The target was a bacterial histidine phosphatase family protein.

Target sequence: MKLTLIRHGMTRGNMLHIYYGSTDLPILPESYAELEARAKTGFYPTAERYYTSGMLRAEQSFRAIYGDTPHSVLYGMREADFGDFEMRNYAELKDDPAYIKWISGNNEDNICPNGESGAQVTARALEALKPVISEGVDAVVVAHGGVIGGVLAHFFPNPNGRFAFTPAPGDGYTVEFCGEKPVAVYKLSERQSRT

Starting nanobody, numbered sequentially along the chain: QVQLVESGGGLVQAGGSLRLSCAASGFTDDNYFMWWYRQAPGKEREWVAAIFIAEDDTWYADSVKGRFTISRDNAKNTVYLQMNSLKPEDTAVYYCNVKEPFDGGWFPEYWGQGTQVTVSA

This is the structural model for those sequences.
């Protein structure tokens, strides 16, 4: 089976350089239009099952790409909860000792105050994906950069961890499985052009 | 793709100086941290200095304040660690590290392969 993981479109949070994970921001109108235009070129695959994380930005991106196609929610695929850092920018955080301590540590094991660690996000995402992979039919999940990167680094361990796989907004990866074993991965933007 | 290359390590007598360099490439903007970490034999890796590239804000661990200075060269994407008044306890492998805290949720993290600093008594 093929599992395709797509990162939602751009939000105002990306443009403002703020942390947002659990905060339910919408995508930008221009990003919605870009996703629609890209979908019309055949950039995004079809599948037998469709999912989102249930977050607003993932739902909007799904609608831009796949329209009113029926889908289910995988809540475990939601982005990291940044806790006390949610909706704050660098200027607000740089003098907070809790922020300096957090960003100086191991980001996989460091828990954001009142939030999550990278390892916790990956663990819940993998649990949510188990029944999808076990069903054995092609699936698409519209989710988030951090959670996608964590899942893919788990399937394909590497020296750069999640960062080897964190996609740009509107991009993503397809993973090929043999049974429940991941055997190949490719980035949607690096596929051969197809007519 | 981000790539980090450290250089400038070596052997130096106590009280001496060294300058480490970390050449970085593959960034999309200036909203990232560059860090120097060190790991002495049998000890855990610890941070020693950091700089936020967009605003030139710097931080130092207490053990190196007043002796080490972090700086950058924007034209080359190179960060320097000037280490003065070196002590035997500064002996370690020194690593550069980059964190991009605002791209896509959980921040990307990149490491160099390290450069050895040995301070003889």
């Amino acid at each position: 089976m093929k599992l395709t993981l797509i990162r939602h479109g751009m939000t105002r949070g990306n443009m403002l350089h703020i942390y947002y994970g659990s905060t339910d921001l919408p995508i930008l109108p221009e990003s919605y239009a870009e996703l629609e235009a890209r979908a019309k070129t055949g950039f995004y695959p079809t599948a037998e099952r469709y999912y989102t994380s249930g977050m607003l930005r993932a739902e909007q991106s799904f609608r831009a790409i796949y329209g009113d196609t029926p889908h289910s929610v995988l809540y475990g695929m939601r982005e990291a909860d940044f806790g006390d850092f949610e909706m704050r920018n660098y200027a607000e955080l740089k003098d907070d000792p809790a922020y300096i301590k957090w960003i100086s540590g191991n980001n996989e094991d460091n828990i954001c105050p009142n939030g999550e660690s990278g390892a916790q996000v990956t663990a819940r995402a993998l649990e949510a994906l188990k029944p999808v992979i076990s069903e054995g039919v092609d699936a698409v999940v519209v989710a988030h950069g951090g959670v996608i990167g964590g899942v893919l680094a788990h399937f394909f361990p590497n020296p750069n961890g999640r960062f080897a796989f964190t996609p740009a907004p509107g991009d993503g990866y397809t993973v090929e499985f043999c049974g429940e074993k991941p055997v190949a991965v490719y980035k949607l933007s690096e596929r051969q052009s197809r007519t | 793709q981000v790539q980090l290359v450290e250089s400038g390590g070596g052997l130096v007598q106590a009280g001496g100086s060294l300058r480490l360099s970390c050449a970085a490439s593959g960034f999309t903007d200036d909203n990232y941290f560059m860090w120097w970490y060190r790991q002495a034999p049998g000890k855990e890796r610890e941070w020693v200095a950091a700089i936020f590239i967009a605003e030139d804000d710097t931080w130092y661990a207490d053990s190196v304040k007043g002796r080490f200075t972090i700086s950058r060269d924007n034209a080359k994407n190179t960060v320097y660690l000037q280490m003065n008044s070196l002590k035997p306890e500064d002996t370690a492998v020194y690593y550069c590290n980059v964190k991009e805290p605002f791209d896509g949720g959980w921040f990307p993290e990149y490491w160099g392969q390290g450069t050895q600093v040995t301070v003889s008594a």

Every structure and binding effect described here was computed rather than measured.

The first mutant, E109R, replaced a CDR3 glutamate that lay against the target's F163. It was predicted to bind less tightly than the starting design, which remained the running best. No reliable pose emerged, so the cost of reversing the charge could not be traced to a particular contact.

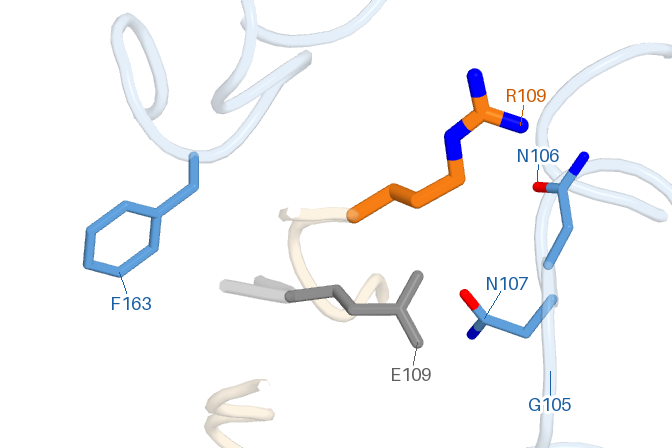
E109R near target N107 and F163, with the old side chain gray, the new one orange and target residues blue. The close-ups each come from a single predicted structure, whose polar contacts are dashed; the text follows the consensus of the predictions, so the two can differ.

D57L removed a CDR2 aspartate that touched and hydrogen-bonded to the target's Y90 and formed a salt bridge with its K94. The swap destabilized the modelled complex. The pose was uncertain, but leucine can make neither polar interaction, which probably explained the loss.

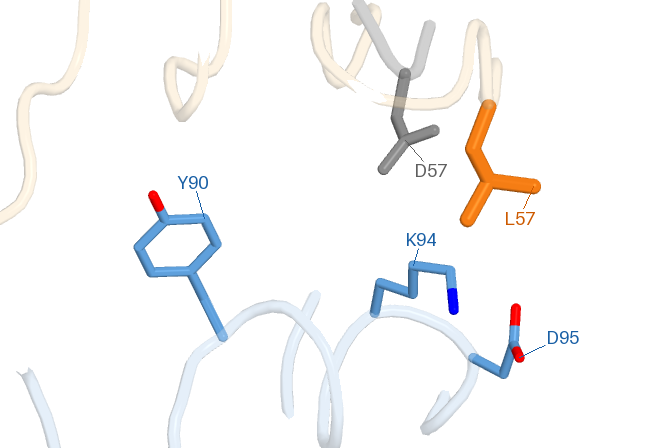
D57L near target Y90, K94 and D95.

E109V put a small, branched side chain in place of the glutamate beside the target's F163. It made predicted binding weaker and left no dependable pose. Since arginine had also fared worse, the acidic group may have mattered.

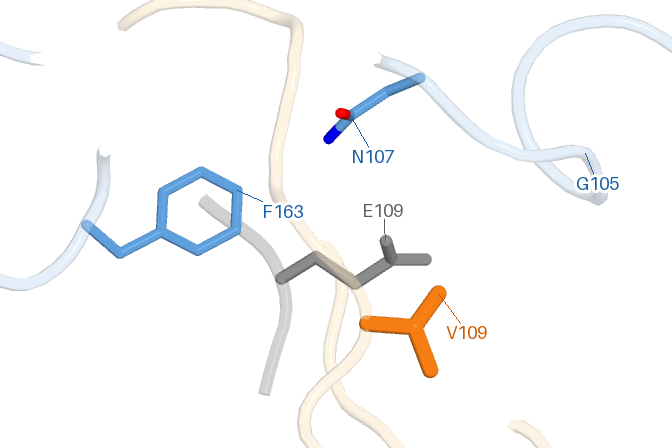
E109V, laid onto the earlier design's pose, near target N107 and F163.

F52I/G105S changed a CDR2 phenylalanine resting on the target's Y90 and a CDR3 glycine grazing its F82. This mutant ranked far below the running best in predicted binding and could not be placed with confidence. Either the lost aromatic ring or crowding by serine could have been responsible.

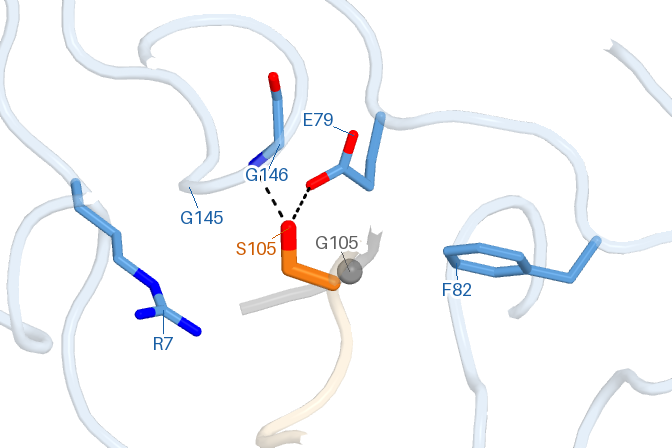
G105S near target R7, E79 and F82.

E100R reversed the charge of a CDR3 residue with no lasting target contact. Predicted affinity rose, and the mutant became the running best. The arginine made no lasting contact either. Binder F107 gained packing with target N106, while binder N31 and D57 stopped packing against target H17 and Y90, respectively. These shifts did not clearly explain the gain.

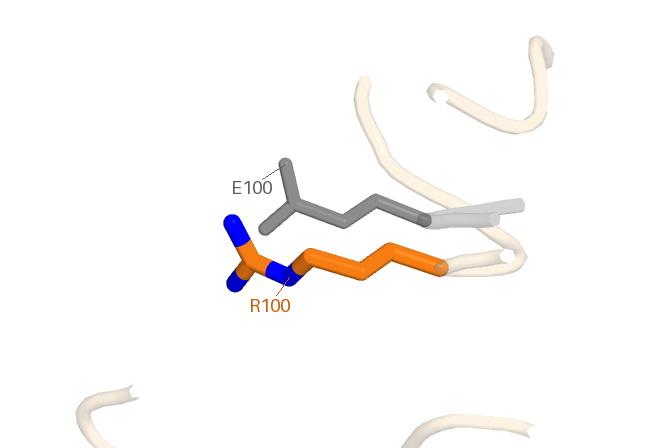
E100R, with no target residue close enough to draw.

P101E/G104N altered a CDR3 proline that brushed the target's Y19, Y99 and I103 and a glycine that brushed its N14. The mutant was predicted to bind more tightly and became the running best. The new glutamate only grazed target Y19, but the asparagine packed against Y20. Binder G105 gained a backbone hydrogen bond to target N107, while binder W106 lost a hydrogen bond to target E79. The loop may have settled differently, though neither swap could be credited alone.

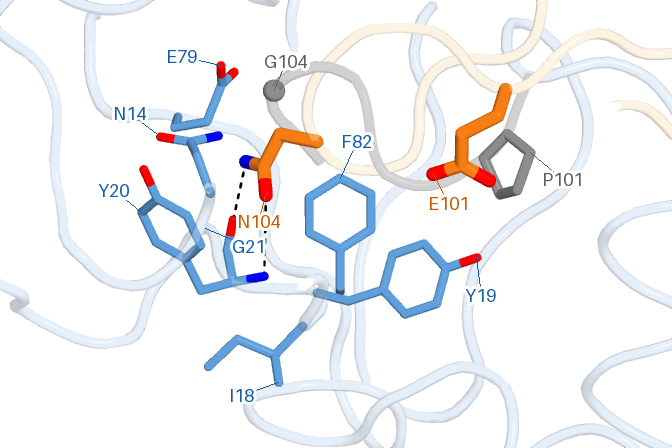
G104N and P101E near target I18, Y19 and Y20.

D57N/W106F neutralized the partner of the target's K94 and shrank a CDR3 tryptophan nestled among target A80, F82, N107, G118, G146, R162 and F163. The pair greatly destabilized the predicted complex, and no trustworthy pose remained. Asparagine cannot form a salt bridge and phenylalanine fills less space, so either could have contributed.

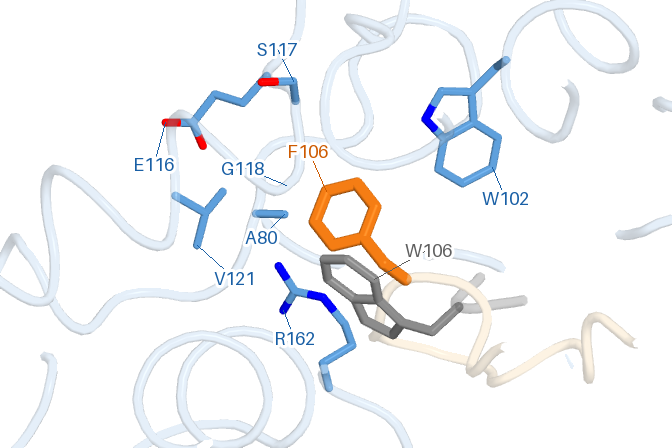
W106F near target A80, W102, G118 and R162.

D29S replaced a CDR1 aspartate that had no persistent target contact. It made computed binding weaker. Serine also stayed clear of the target, but the backbone hydrogen bond from binder G105 to target N107 disappeared, hinting at an indirect effect.

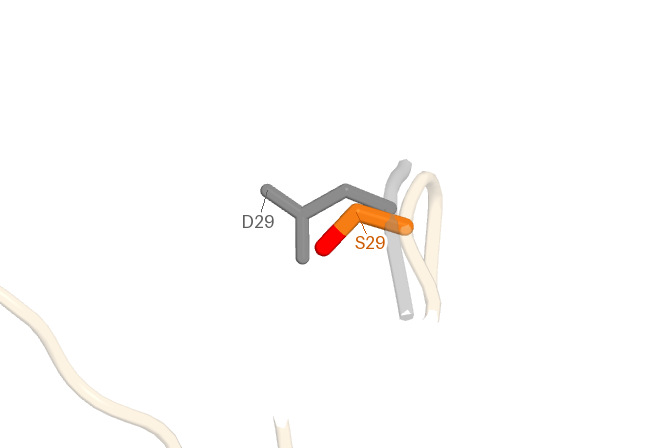
D29S, with no target residue within drawing range.

D30N/P108A changed another CDR1 aspartate without steady contacts and a CDR3 proline lying against the target's F163. The mutant ranked above the running best in predicted binding and took its place. The asparagine remained out of contact, and alanine kept the packing on F163. Binder F102 gained target R162, while binder W106 and F107 lost target F163 and Y19, respectively. Removing proline may have let the loop adjust, but the swaps were not tested separately.

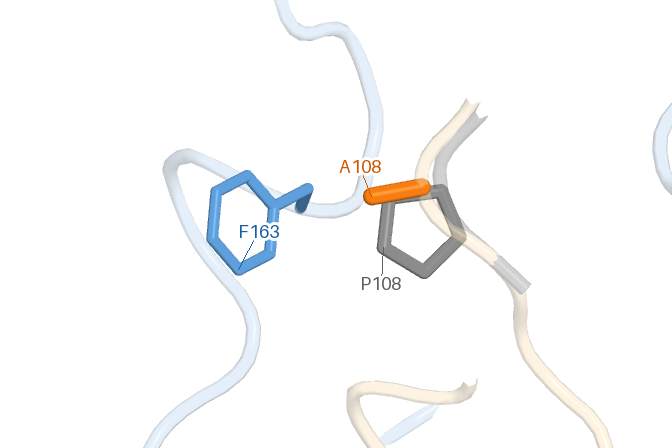
P108A beside target F163.

K99M replaced a CDR3 lysine that leaned on the target's I103 and S104. Predicted affinity held about steady, and the swap was not kept. Methionine touched target I103 and N107, suggesting that the long nonpolar stretch shared by both side chains mattered more than the charge.

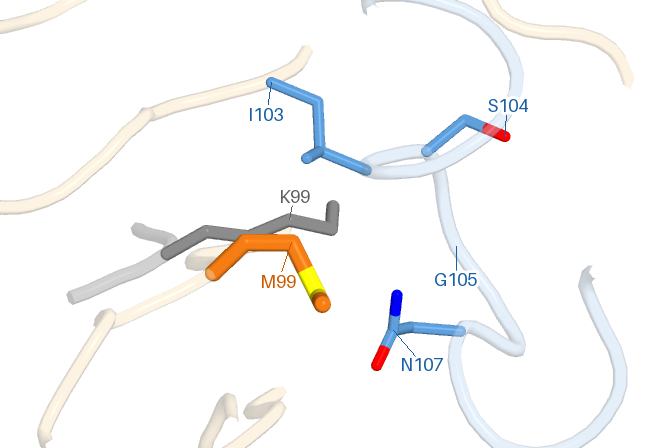
K99M near target I103, S104 and N107.

F33W enlarged a CDR1 ring that contacted the target's Y90 and I103. The mutant was predicted to bind about as tightly as the running best, which stood. Tryptophan kept those neighbors and also reached target Y99 and I100. There was apparently room for a larger ring but little reward for it.

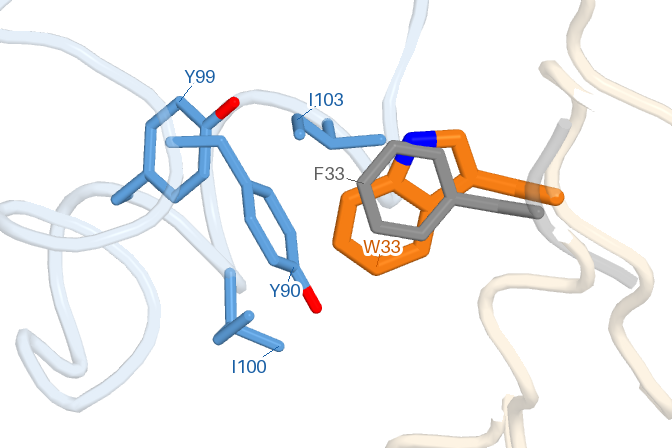
F33W among target Y90, Y99, I100 and I103.

F33I/N104Y removed that same ring along with the CDR3 asparagine, which in the running best hydrogen-bonded to the backbone of target I18 and Y20 and packed against Y19 and Y20. The pair destabilized the modelled complex. Isoleucine scarcely reached target I103 and lost Y90, while tyrosine lay against target H17 and Y19. Either change could have been costly.

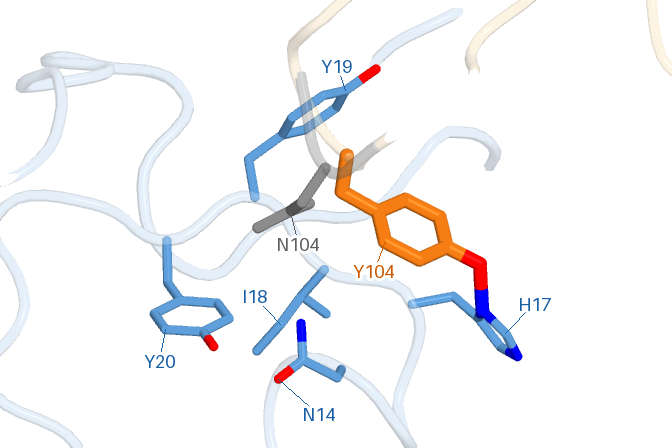
N104Y near target H17, I18, Y19 and Y20.

N104Y was then made alone, again replacing the asparagine bonded to the target's backbone. It made little difference to predicted binding and was not kept. Tyrosine hydrogen-bonded to target H17 and packed against H17 and Y19, perhaps offsetting the lost bonds. This pointed to F33I as the likely liability in the preceding mutant.

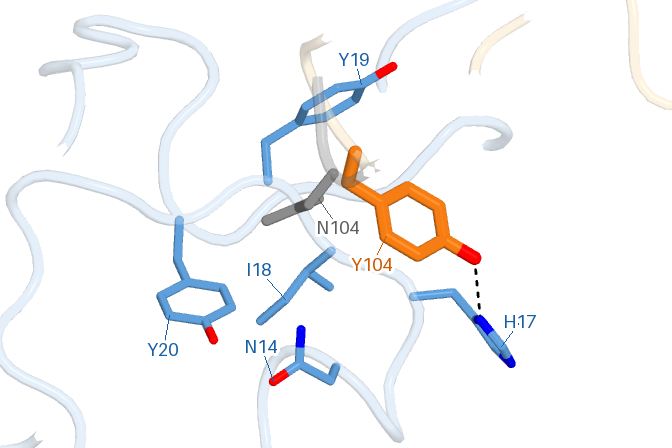
N104Y on its own near target H17, Y19 and Y20.

D57E/D103F lengthened the acid that engaged the target's Y90 and K94 and replaced a CDR3 aspartate that formed a salt bridge with target R7 and touched T166. The mutant ranked far below the running best in predicted binding. Glutamate preserved the hydrogen bond and salt bridge in CDR2, whereas phenylalanine lay against target H17 and Y90, and neighboring CDR3 contacts were lost. Losing the R7 salt bridge was the likelier cause, although D103F was never isolated.

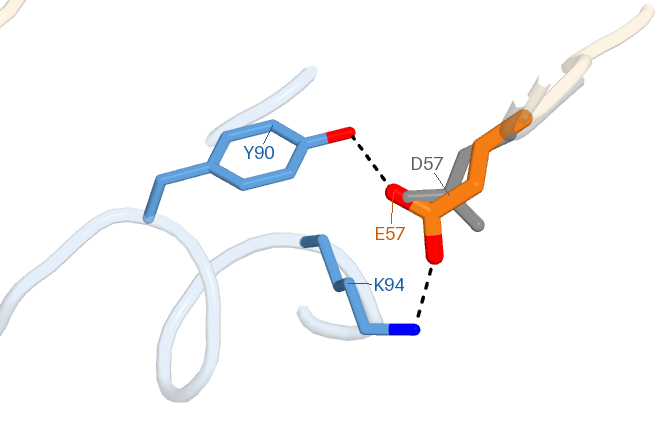
D57E beside target Y90 and K94.

E101Q removed the charge from a CDR3 glutamate that only skimmed the target's Y19. Predicted affinity fell sharply. Glutamine packed against Y19 and hydrogen-bonded to it, yet binder F102 lost target R162, and binder N104 and G105 lost their hydrogen bonds to target I18 and N107, respectively. The glutamate may have helped hold the loop in a favorable shape.

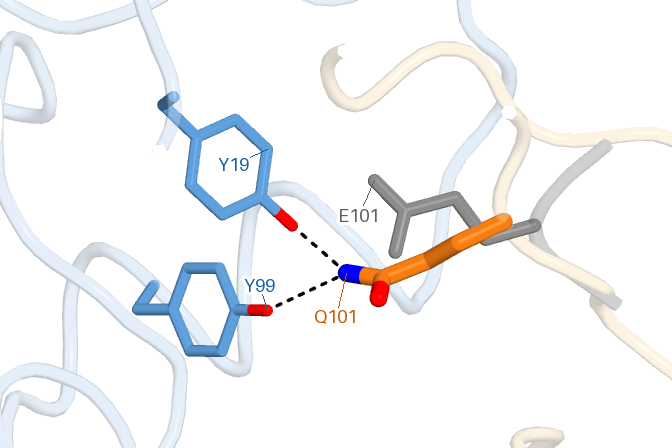
E101Q near target Y19 and Y99.

F102Y/N104G added a hydroxyl to the CDR3 ring lying on target R162, F163 and T166, and removed the side chain bonded to the backbone of target I18 and Y20. The mutant was predicted to bind about as tightly as the running best and was set aside. Tyrosine lost R162 but kept F163 and T166, hydrogen-bonding to the latter, while glycine only grazed target Y19 and F82. Either the effects cancelled or both were small.

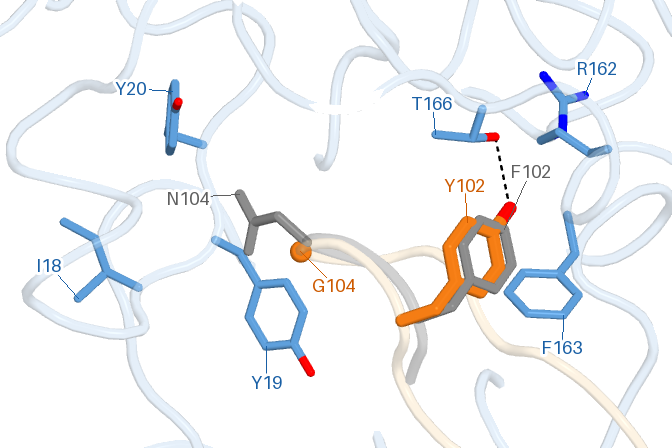
F102Y and N104G near target Y19, Y20, F163 and T166.

W35F/E101V shrank a CDR1 tryptophan resting on the target's I103 and S104 and replaced the glutamate near its Y19. The pair strongly destabilized the computed complex. Phenylalanine kept the old contacts and added target I100, while valine made no stable contact. Binder F102 and N104 again lost their links to target R162 and I18, respectively. The resemblance to E101Q suggested that losing the glutamate was the main cause, though W35F may have contributed.

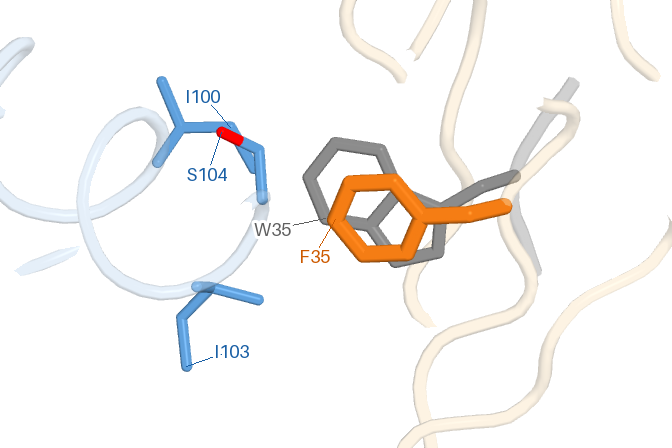
W35F near target I100, I103 and S104.

The best design overall carried D30N/E100R/P101E/G104N/P108A. It was predicted to bind far better than the starting nanobody, with a confidently modelled interface.

Final sequence: QVQLVESGGGLVQAGGSLRLSCAASGFTDNNYFMWWYRQAPGKEREWVAAIFIAEDDTWYADSVKGRFTISRDNAKNTVYLQMNSLKPEDTAVYYCNVKREFDNGWFAEYWGQGTQVTVSA

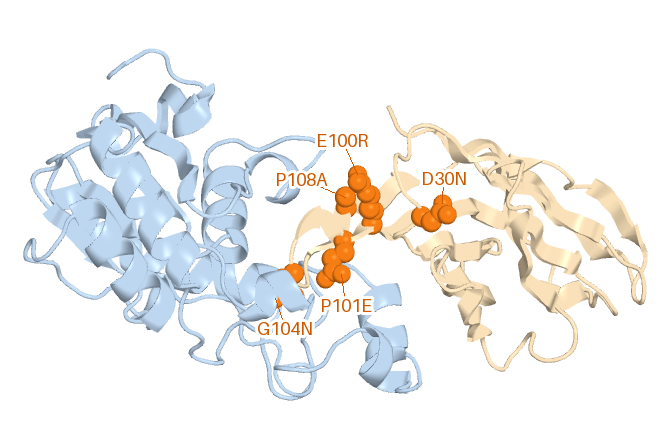
The final complex, with the target pale blue, the binder pale orange and side chains that differ from the start shown as orange spheres.

Against this target, the predictions favored aromatic cover for the helical surface around Y90, I100, I103 and S104, supplied by binder F33, W35, W47, F52 and W59. Position 33 accepted a larger ring but apparently not isoleucine. In CDR3, binder W106 sat among target A80, F82, G118, G146 and R162, F107 covered target W102 and I103, and F102 lay against target F163 and T166. Mutants that shrank F52 or W106 fared much worse, though each carried a second swap.

The predictions also favored acids at binder positions 57 and 103, facing target K94 and R7, and retention of binder D29, E101 and E109 despite their sparse contacts. Arginine was preferred to glutamate at position 100, while positions 99 and 104 were more forgiving. The swaps to avoid were chiefly those that removed these acids or reduced the aromatic cover, and added contacts alone were no assurance of tighter predicted binding.